# Tuning a minibinder against a ChsH2 OB-fold domain

Our target is a ChsH2 C-terminal OB-fold domain-containing protein from Actinomycetes, or possibly one domain of it. The site is a patch of β-strands bordered by loops and helices, mixing hydrophobic and charged side chains.

Here is the target: MTTTTECTDWLLDPGLVPDVAADPLAPLYEASARGELALPFCARCGIPLDLEQYVCDGCGSSESDWRVVEPTGVVHSATTMHRFEPGLVRTAEPYAILDVELFAGHRLIMTTLHPTARPPRIGDTVDVAFRQLGGVWIPAACITETYSNTTSSAEPTARTTAPIETEAHS

And here is our 66-residue starting binder: GEYEEIGEWIMVFEDVPSSSEAREITRRVILLFFPRSLLIDFEITIEEYEDKIIARVKARRKRSNQ

Folding the sequences together gives this model.
């Protein structure tokens, strides 16, 4: 398990829970229940496939092979959702949705594991974590390192009393 | 009318390279997060501004006689 903090979802309405038995993404949810991120590859040529992709655009095969992948990637894009309608989300405040490019090559759209104090940015490092929605484990993005060349987090700001220490590098 | 609005939201893209990419991401969000058990009609409108792209999504379901 890449991120073992067990939690209930903070954002999505429980009515959005997938019906795992009937869902084509059942392997994703089944692996999530084990703390693993499983994603599809072409069974013939081995390239990554999008979650809804039937046919490999590399070789034309319709056979897919679901494999556990490294659950780490970077934010490829981030959007701020301004949605306040009942039935989708339980917050009145804007929230982020991330398009994460995983090191395995897949693009995975996720909401965040926890509320974020500021919008995630392109280039932020993401670990995929898992939380429950209606009793089903679902992937969520956990920002593990904020990419910023204006943040002196690797350094203290020039006027802080922050010592030269490695704790801030986490 | 005959239609029941079931959702409307706005997606704000500040770091996306183009309107066509914003539309594709919006479509993927709709397909991934919206309840699959609902029959819905989506309308996506893209608005370009100097510093951002806004996608507006309306979702509606045709009323059934109950």
């Amino acid at each position: 398990m890449t991120t073992t903090t067990e939690c209930t979802d903070w954002l999505l309405d429980p009515g959005l829970v997938p019906d795992v038995a009937a869902d084509p993404l059942a392997p994703l949810y089944e692996a999530s229940a084990r703390g693993e991120l499983a994603l599809p590859f072409c069974a013939r040529c081995g390239i990554p496939l999008d979650l809804e992709q039937y046919v490999c655009d590399g070789c034309g095969s319709s056979e897919s092979d679901w494999r556990v992948v490294e659950p780490t990637g970077v934010v490829h894009s981030a959007t701020t959702m301004h949605r306040f309608e009942p039935g989708l989300v339980r917050t009145a405040e804007p929230y982020a949705i991330l398009d994460v490019e995983l090191f395995a090559g897949h693009r995975l759209i996720m909401t965040t594991l926890h509320p974020t104090a500021r919008p995630p940015r392109i280039g932020d490092t993401v670990d995929v974590a898992f939380r429950q929605l209606g009793g089903v484990w679902i992937p969520a993005a956990c920002i593990t390192e904020t990419y910023s060349n204006t943040t002196s987090s690797a350094e203290p700001t020039a006027r802080t009393t922050a010592p030269i220490e490695t704790e801030a590098h986490s | 009318g005959e239609y029941e609005e079931i959702g409307e939201w706005i997606m704000v893209f500040e770091d996306v390279p183009s309107s066509s990419e914003a539309r594709e991401i919006t479509r993927r969000v709709i397909l991934l997060f919206f309840p699959r058990s609902l029959l819905i009609d989506f309308e996506i409108t893209i608005e370009e501004y100097e510093d951002k792209i806004i996608a507006r999504v309306k979702a509606r379901r045709k009323r059934s006689n109950q």

The binder's first strand pairs with the target's backbone at Thr80 and His82, while its helix lies over the target's Ile97 and Ile109. Each step mutates the working design, our best so far, and is compared with it. However believable they look, all structures and binding effects here are computed, not measured.

## Leucine 32 to proline

We begin with leucine 32 to proline, and predicted affinity is lower. Leu32, in the binder's helix, rests against the target's Ile109. With proline, the complex cannot be modelled reliably, perhaps because proline disrupts the helix. Leucine stays.

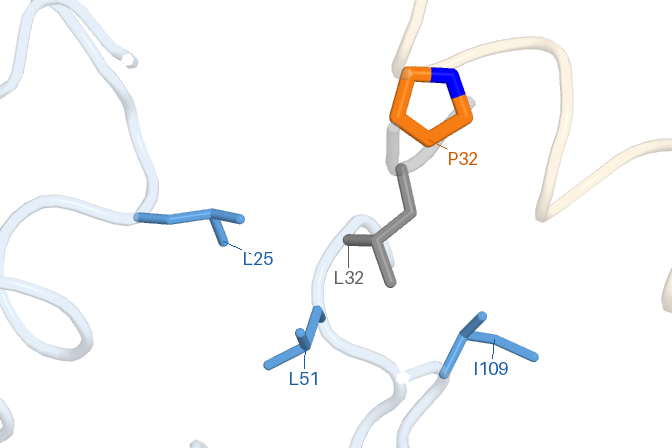
Leucine 32 to proline near the target's Leu51 and Ile109, with the old side chain gray, the new one orange and target residues blue. In every panel, a dashed line is a polar contact in that particular model; the text follows the consensus of the predictions, so the two can differ.

## Arginine 28 to tyrosine, phenylalanine 33 to methionine

Changing arginine 28 to tyrosine and phenylalanine 33 to methionine gives a binder predicted to bind more weakly. In the helix, Arg28 forms a salt bridge with the target's Asp50 and touches Ile109, while Phe33 covers Ile97 and Thr111. The mutant's placement is uncertain, and either the lost charge or the lost ring could be responsible. We keep neither mutation.

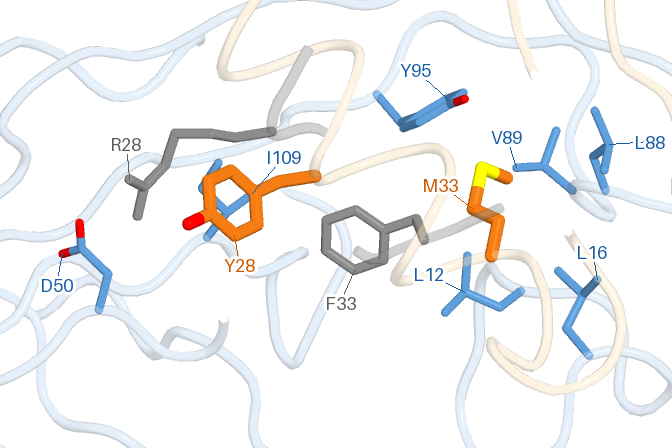
Both mutations, with target residues including Asp50, Leu88 and Ile109.

## Glutamate 8 to glutamine

With glutamate 8 to glutamine, predicted affinity is about the same. Glu8, on the first strand, only grazes the target's Arg83 and Glu85. Glutamine adds a backbone hydrogen bond to Glu85 without evident benefit, so we keep glutamate.

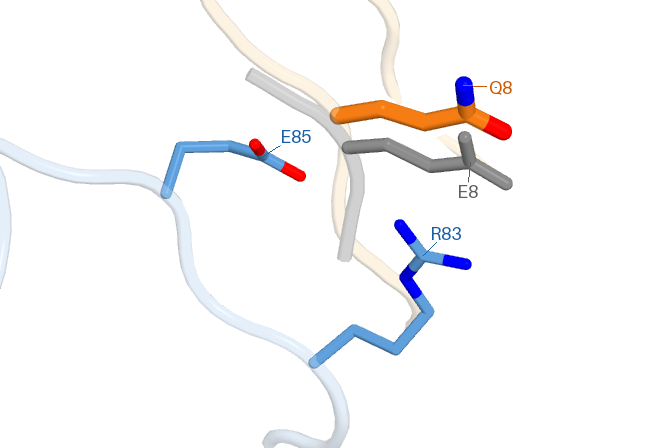
Glutamate 8 to glutamine beside the target's Arg83 and Glu85.

## Valine 16 to lysine

For valine 16 to lysine, predicted affinity increases. Neither side chain at this loop position holds a lasting contact with the target. Next door, however, the binder's Asp15 gains hydrogen bonds to the target's Ser77 and the backbone of Ala78, while Trp9 and Val12 lose some packing. The benefit may come indirectly, from a repositioned loop. Lys16 joins the working design.

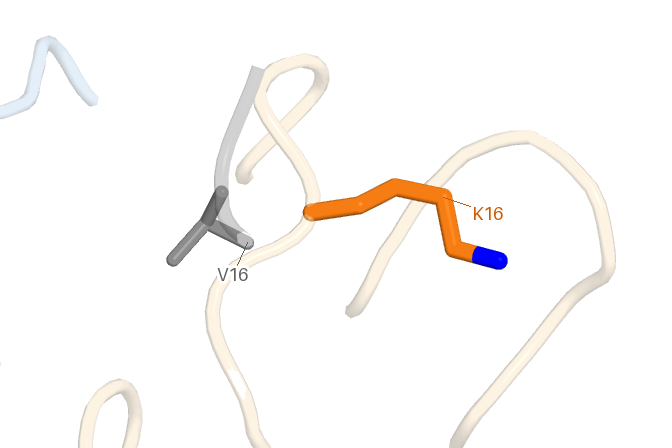
Valine 16 to lysine, with no target residue near enough to draw.

## Valine 12 to tyrosine

Next is valine 12 to tyrosine, and predicted affinity decreases. Val12, on the first strand, makes backbone hydrogen bonds with the target's Thr79 and Thr80. Tyrosine keeps the Thr80 bond and leans on His82, but loses the Thr79 bond. Its bulk may disturb the strand pairing, and valine stays.

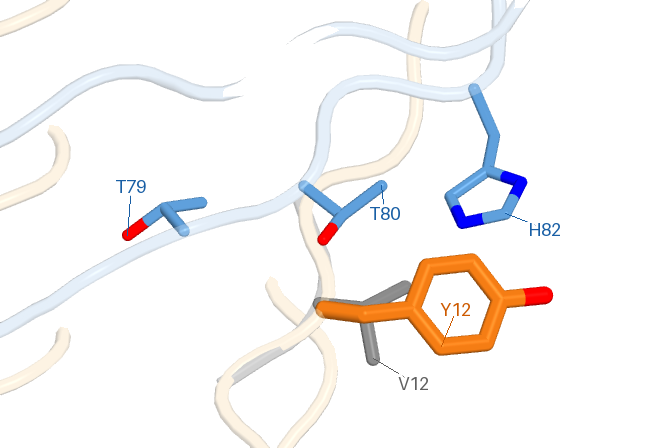
Valine 12 to tyrosine beside the target's Thr79, Thr80 and His82.

## Aspartate 15 to glutamate

Mutate aspartate 15 to glutamate, and the binder is predicted to bind more tightly. This loop residue gives up its bonds to the target's Ser77 and Ala78 for a salt bridge with Arg121 and a hydrogen bond to the backbone of Ile122. The extra methylene probably brings the acid within reach of these partners. We carry Glu15 forward.

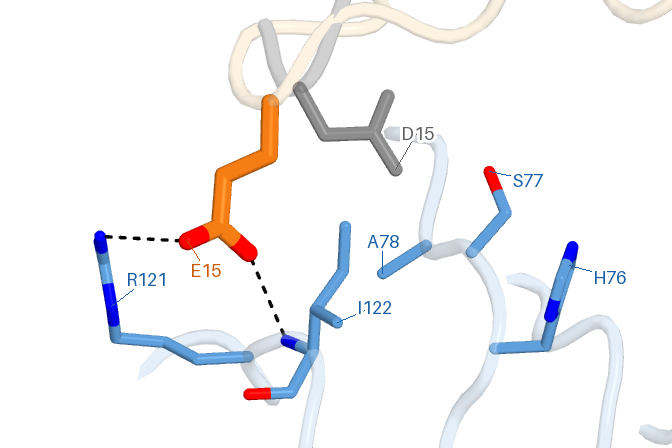
Aspartate 15 to glutamate among the target's Ser77, Ala78, Arg121 and Ile122.

## Valine 29 to leucine

After valine 29 to leucine, predicted affinity is far lower. Val29 points from the helix onto the target's Ile97, and with leucine no dependable binding arrangement emerges. Both are hydrophobic, so a shortage of room is the likely problem. We keep valine.

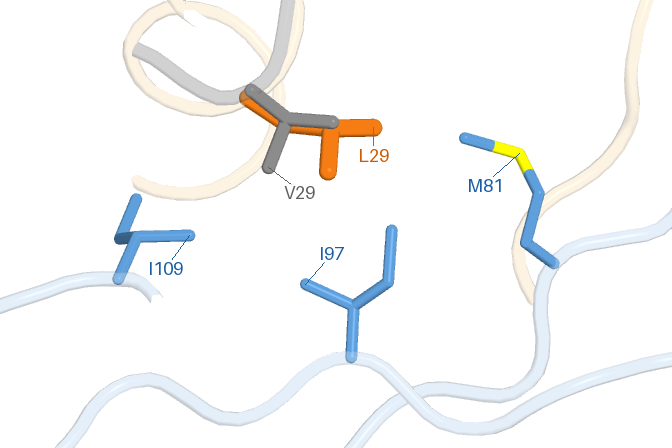
Valine 29 to leucine facing the target's Met81, Ile97 and Ile109.

## Leucine 32 to arginine

With leucine 32 to arginine, predicted affinity is higher. By now Leu32 merely brushes the target's Thr111. Arginine lies against Ile109 and forms a salt bridge with Glu52, although the binder's Phe33 loses some packing. A long, helix-friendly side chain with a charged tip seems to suit this boundary between hydrophobic and acidic surface. Arg32 enters the working design.

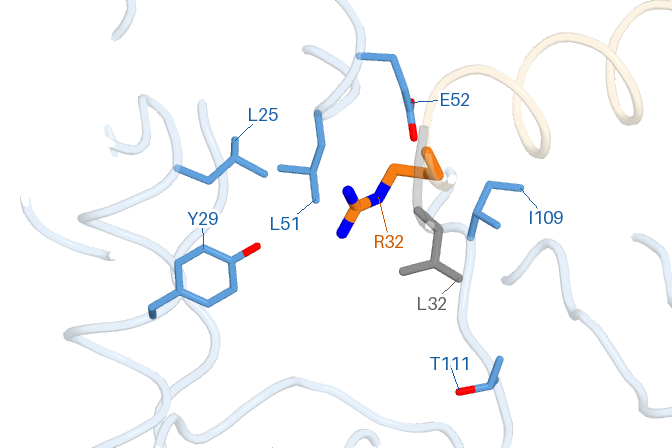
Leucine 32 to arginine near the target's Glu52, Ile109 and Thr111.

## Arginine 36 to lysine

Arginine 36 to lysine leaves predicted affinity essentially unchanged. In the loop after the helix, arginine skims the target's Pro24 and Tyr54, and lysine only Tyr54. The charge is preserved and little contact is at stake. Arginine stays.

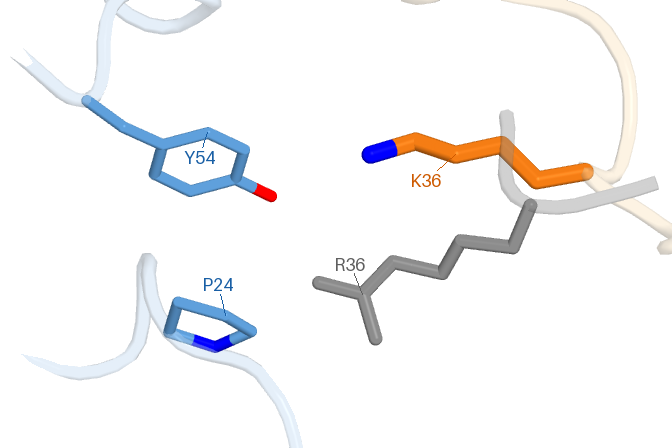
Arginine 36 to lysine near the target's Pro24 and Tyr54.

## Isoleucine 53 to valine

When we change isoleucine 53 to valine, predicted affinity holds roughly steady. Neither residue, on the binder's third strand, engages the target, so this small trim seems to matter little. We retain isoleucine.

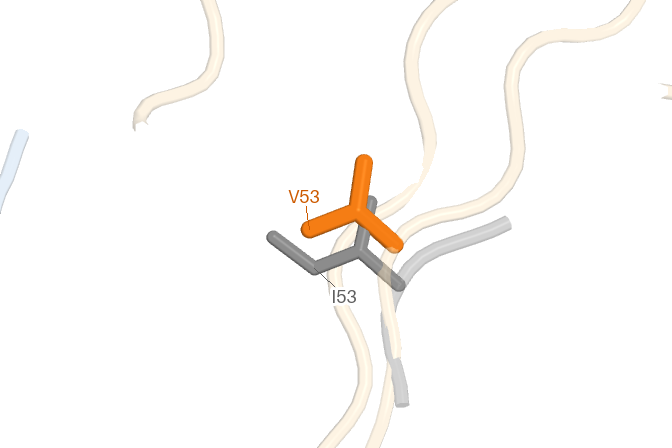
Isoleucine 53 to valine, with no target residue close enough to show.

## Isoleucine 10 to proline

With isoleucine 10 to proline, the binder is predicted to bind much more weakly. Ile10 rests on the target's His82 and pairs with its backbone. Both contacts survive, though the binder's Phe34 leaves the target's Arg83, so contacts alone hardly explain so large a drop. Proline lacks a backbone NH and may strain the strand. Isoleucine stays.

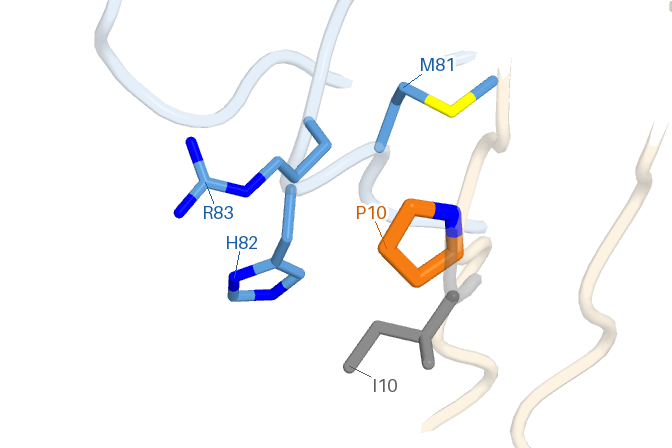
Isoleucine 10 to proline beside the target's Met81, His82 and Arg83.

## Glycine 7 to valine, phenylalanine 34 to tyrosine

We pair glycine 7 to valine with phenylalanine 34 to tyrosine, and predicted affinity increases. On the first strand, Val7 just reaches the target's Glu85, where glycine made no stable contact. In the loop, Phe34 lay against the target's Arg83 and Leu88; tyrosine keeps Leu88 and hydrogen-bonds to Glu85, plausibly through its hydroxyl.

The binder's Arg61 also gains a salt bridge to Glu85, and Pro35 settles on Leu88, while Arg32 loses its packing. We cannot divide the credit between the mutations, and both go forward.

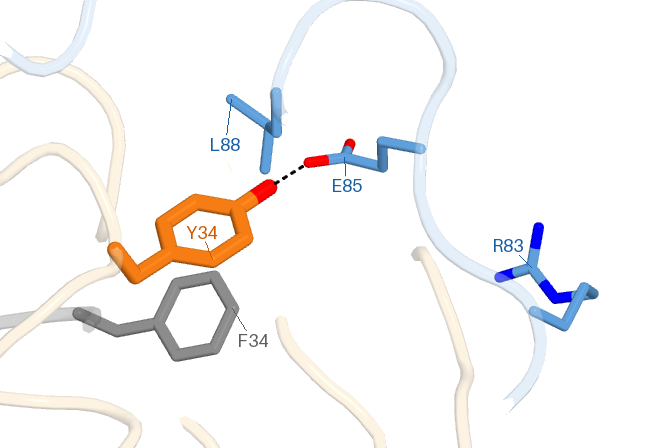
Phenylalanine 34 to tyrosine among the target's Arg83, Glu85 and Leu88.

## Arginine 36 to lysine, isoleucine 40 to proline

For arginine 36 to lysine with isoleucine 40 to proline, predicted affinity is lower. Arg36 now has a salt bridge to the target's Asp23, which lysine trades for contact with Pro24. Position 40 stays clear of the target, but proline could distort the binder's second strand. Lysine was tolerated earlier, but before that bridge existed, so either mutation may be responsible. We take neither.

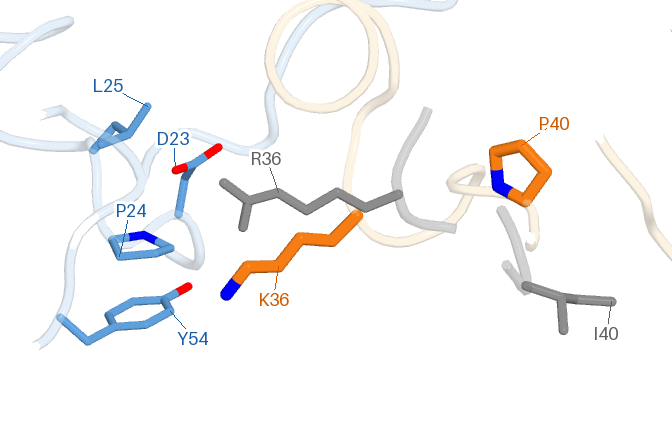
Both mutations, with the target's Asp23, Pro24, Leu25 and Tyr54.

## Phenylalanine 33 to leucine

On changing phenylalanine 33 to leucine, predicted affinity decreases sharply. The ring sits against the target's Ile109, Met110 and Thr111, whereas leucine only grazes Met81 and Arg83. The binder's Tyr34 and Pro35 also come off the target's Leu88, suggesting that the ring anchors this whole stretch. Phenylalanine stays.

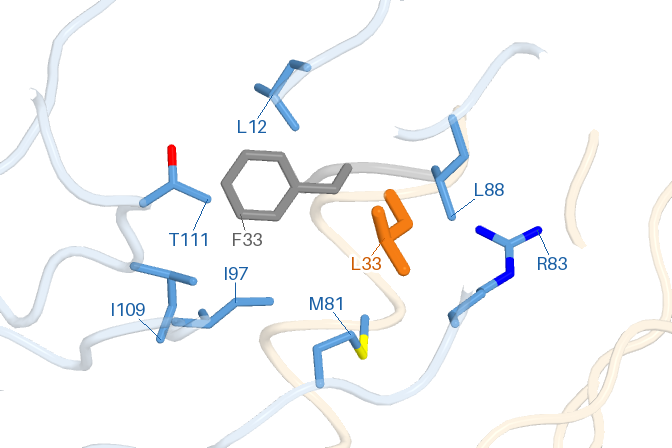
Phenylalanine 33 to leucine, with target residues including Met81, Arg83, Ile109 and Thr111.

## Isoleucine 10 to proline, revisited

We try isoleucine 10 to proline on the current working design, and predicted affinity is again far lower. This time the backbone bond to the target's His82 disappears, leaving only glancing contact with Thr80, Met81 and His82. That fits the idea that proline upsets the pairing strand, and we keep isoleucine.

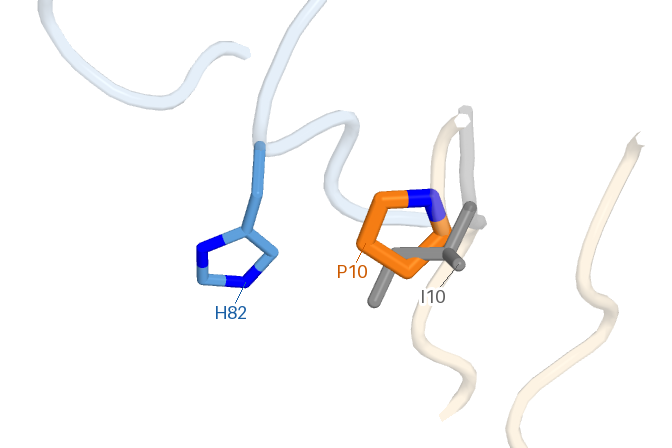
Isoleucine 10 to proline next to the target's His82.

## Valine 29 to alanine

With valine 29 to alanine, predicted affinity scarcely moves. Valine nestles against the target's Ile97 and Ile109, which alanine only just reaches. Taken with the leucine result, this suggests that avoiding crowding matters more here than filling the space. Valine stays.

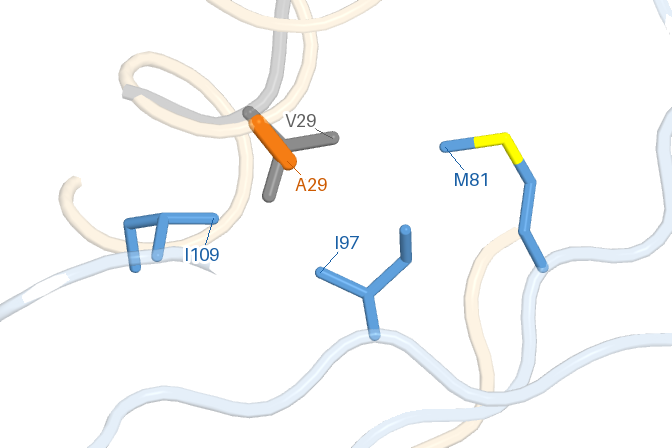
Valine 29 to alanine facing the target's Met81, Ile97 and Ile109.

## What this target wants

Our best design carries Val7, Glu15, Lys16, Arg32 and Tyr34. It is predicted to bind far more tightly than the starting binder, with a confidently modelled interface.

Its sequence is: GEYEEIVEWIMVFEEKPSSSEAREITRRVILRFYPRSLLIDFEITIEEYEDKIIARVKARRKRSNQ

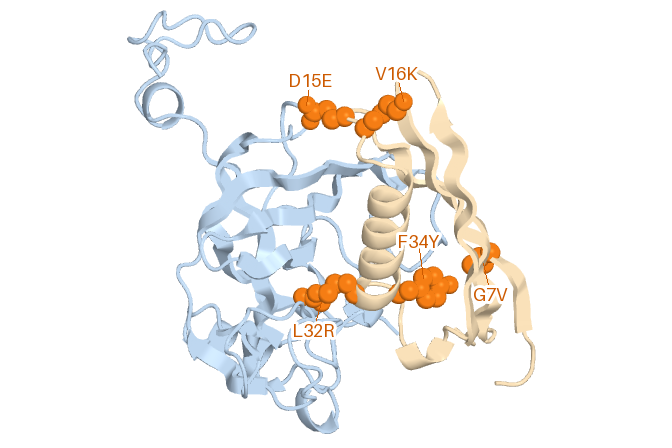
The final complex, with the target pale blue, the binder pale orange and the mutated side chains as orange spheres.

The predictions favor an intact binder strand from Trp9 to Phe13, running along the target's Thr79 to Arg83, with β-branched residues at 10 and 12. On the helix, they favor a small side chain at 29 and phenylalanine at 33, over the target's hydrophobic patch around Ile109.

Around that core, the favored design matches charges: its Glu15 meets the target's Arg121, Glu21 meets Arg107, Arg28 meets Asp50, and Arg36 meets Asp23. Its Tyr34 and Arg61 share the target's Glu85. Lysine at 16 and arginine at 32 are also favored, though neither holds a steady contact in the final model.

The predictions argue against proline at 10 or 32, tyrosine at 12, and leucine at 29 or 33. This target appears to want regular backbone pairing, hydrophobic residues of the right size, and charges that can reach their partners.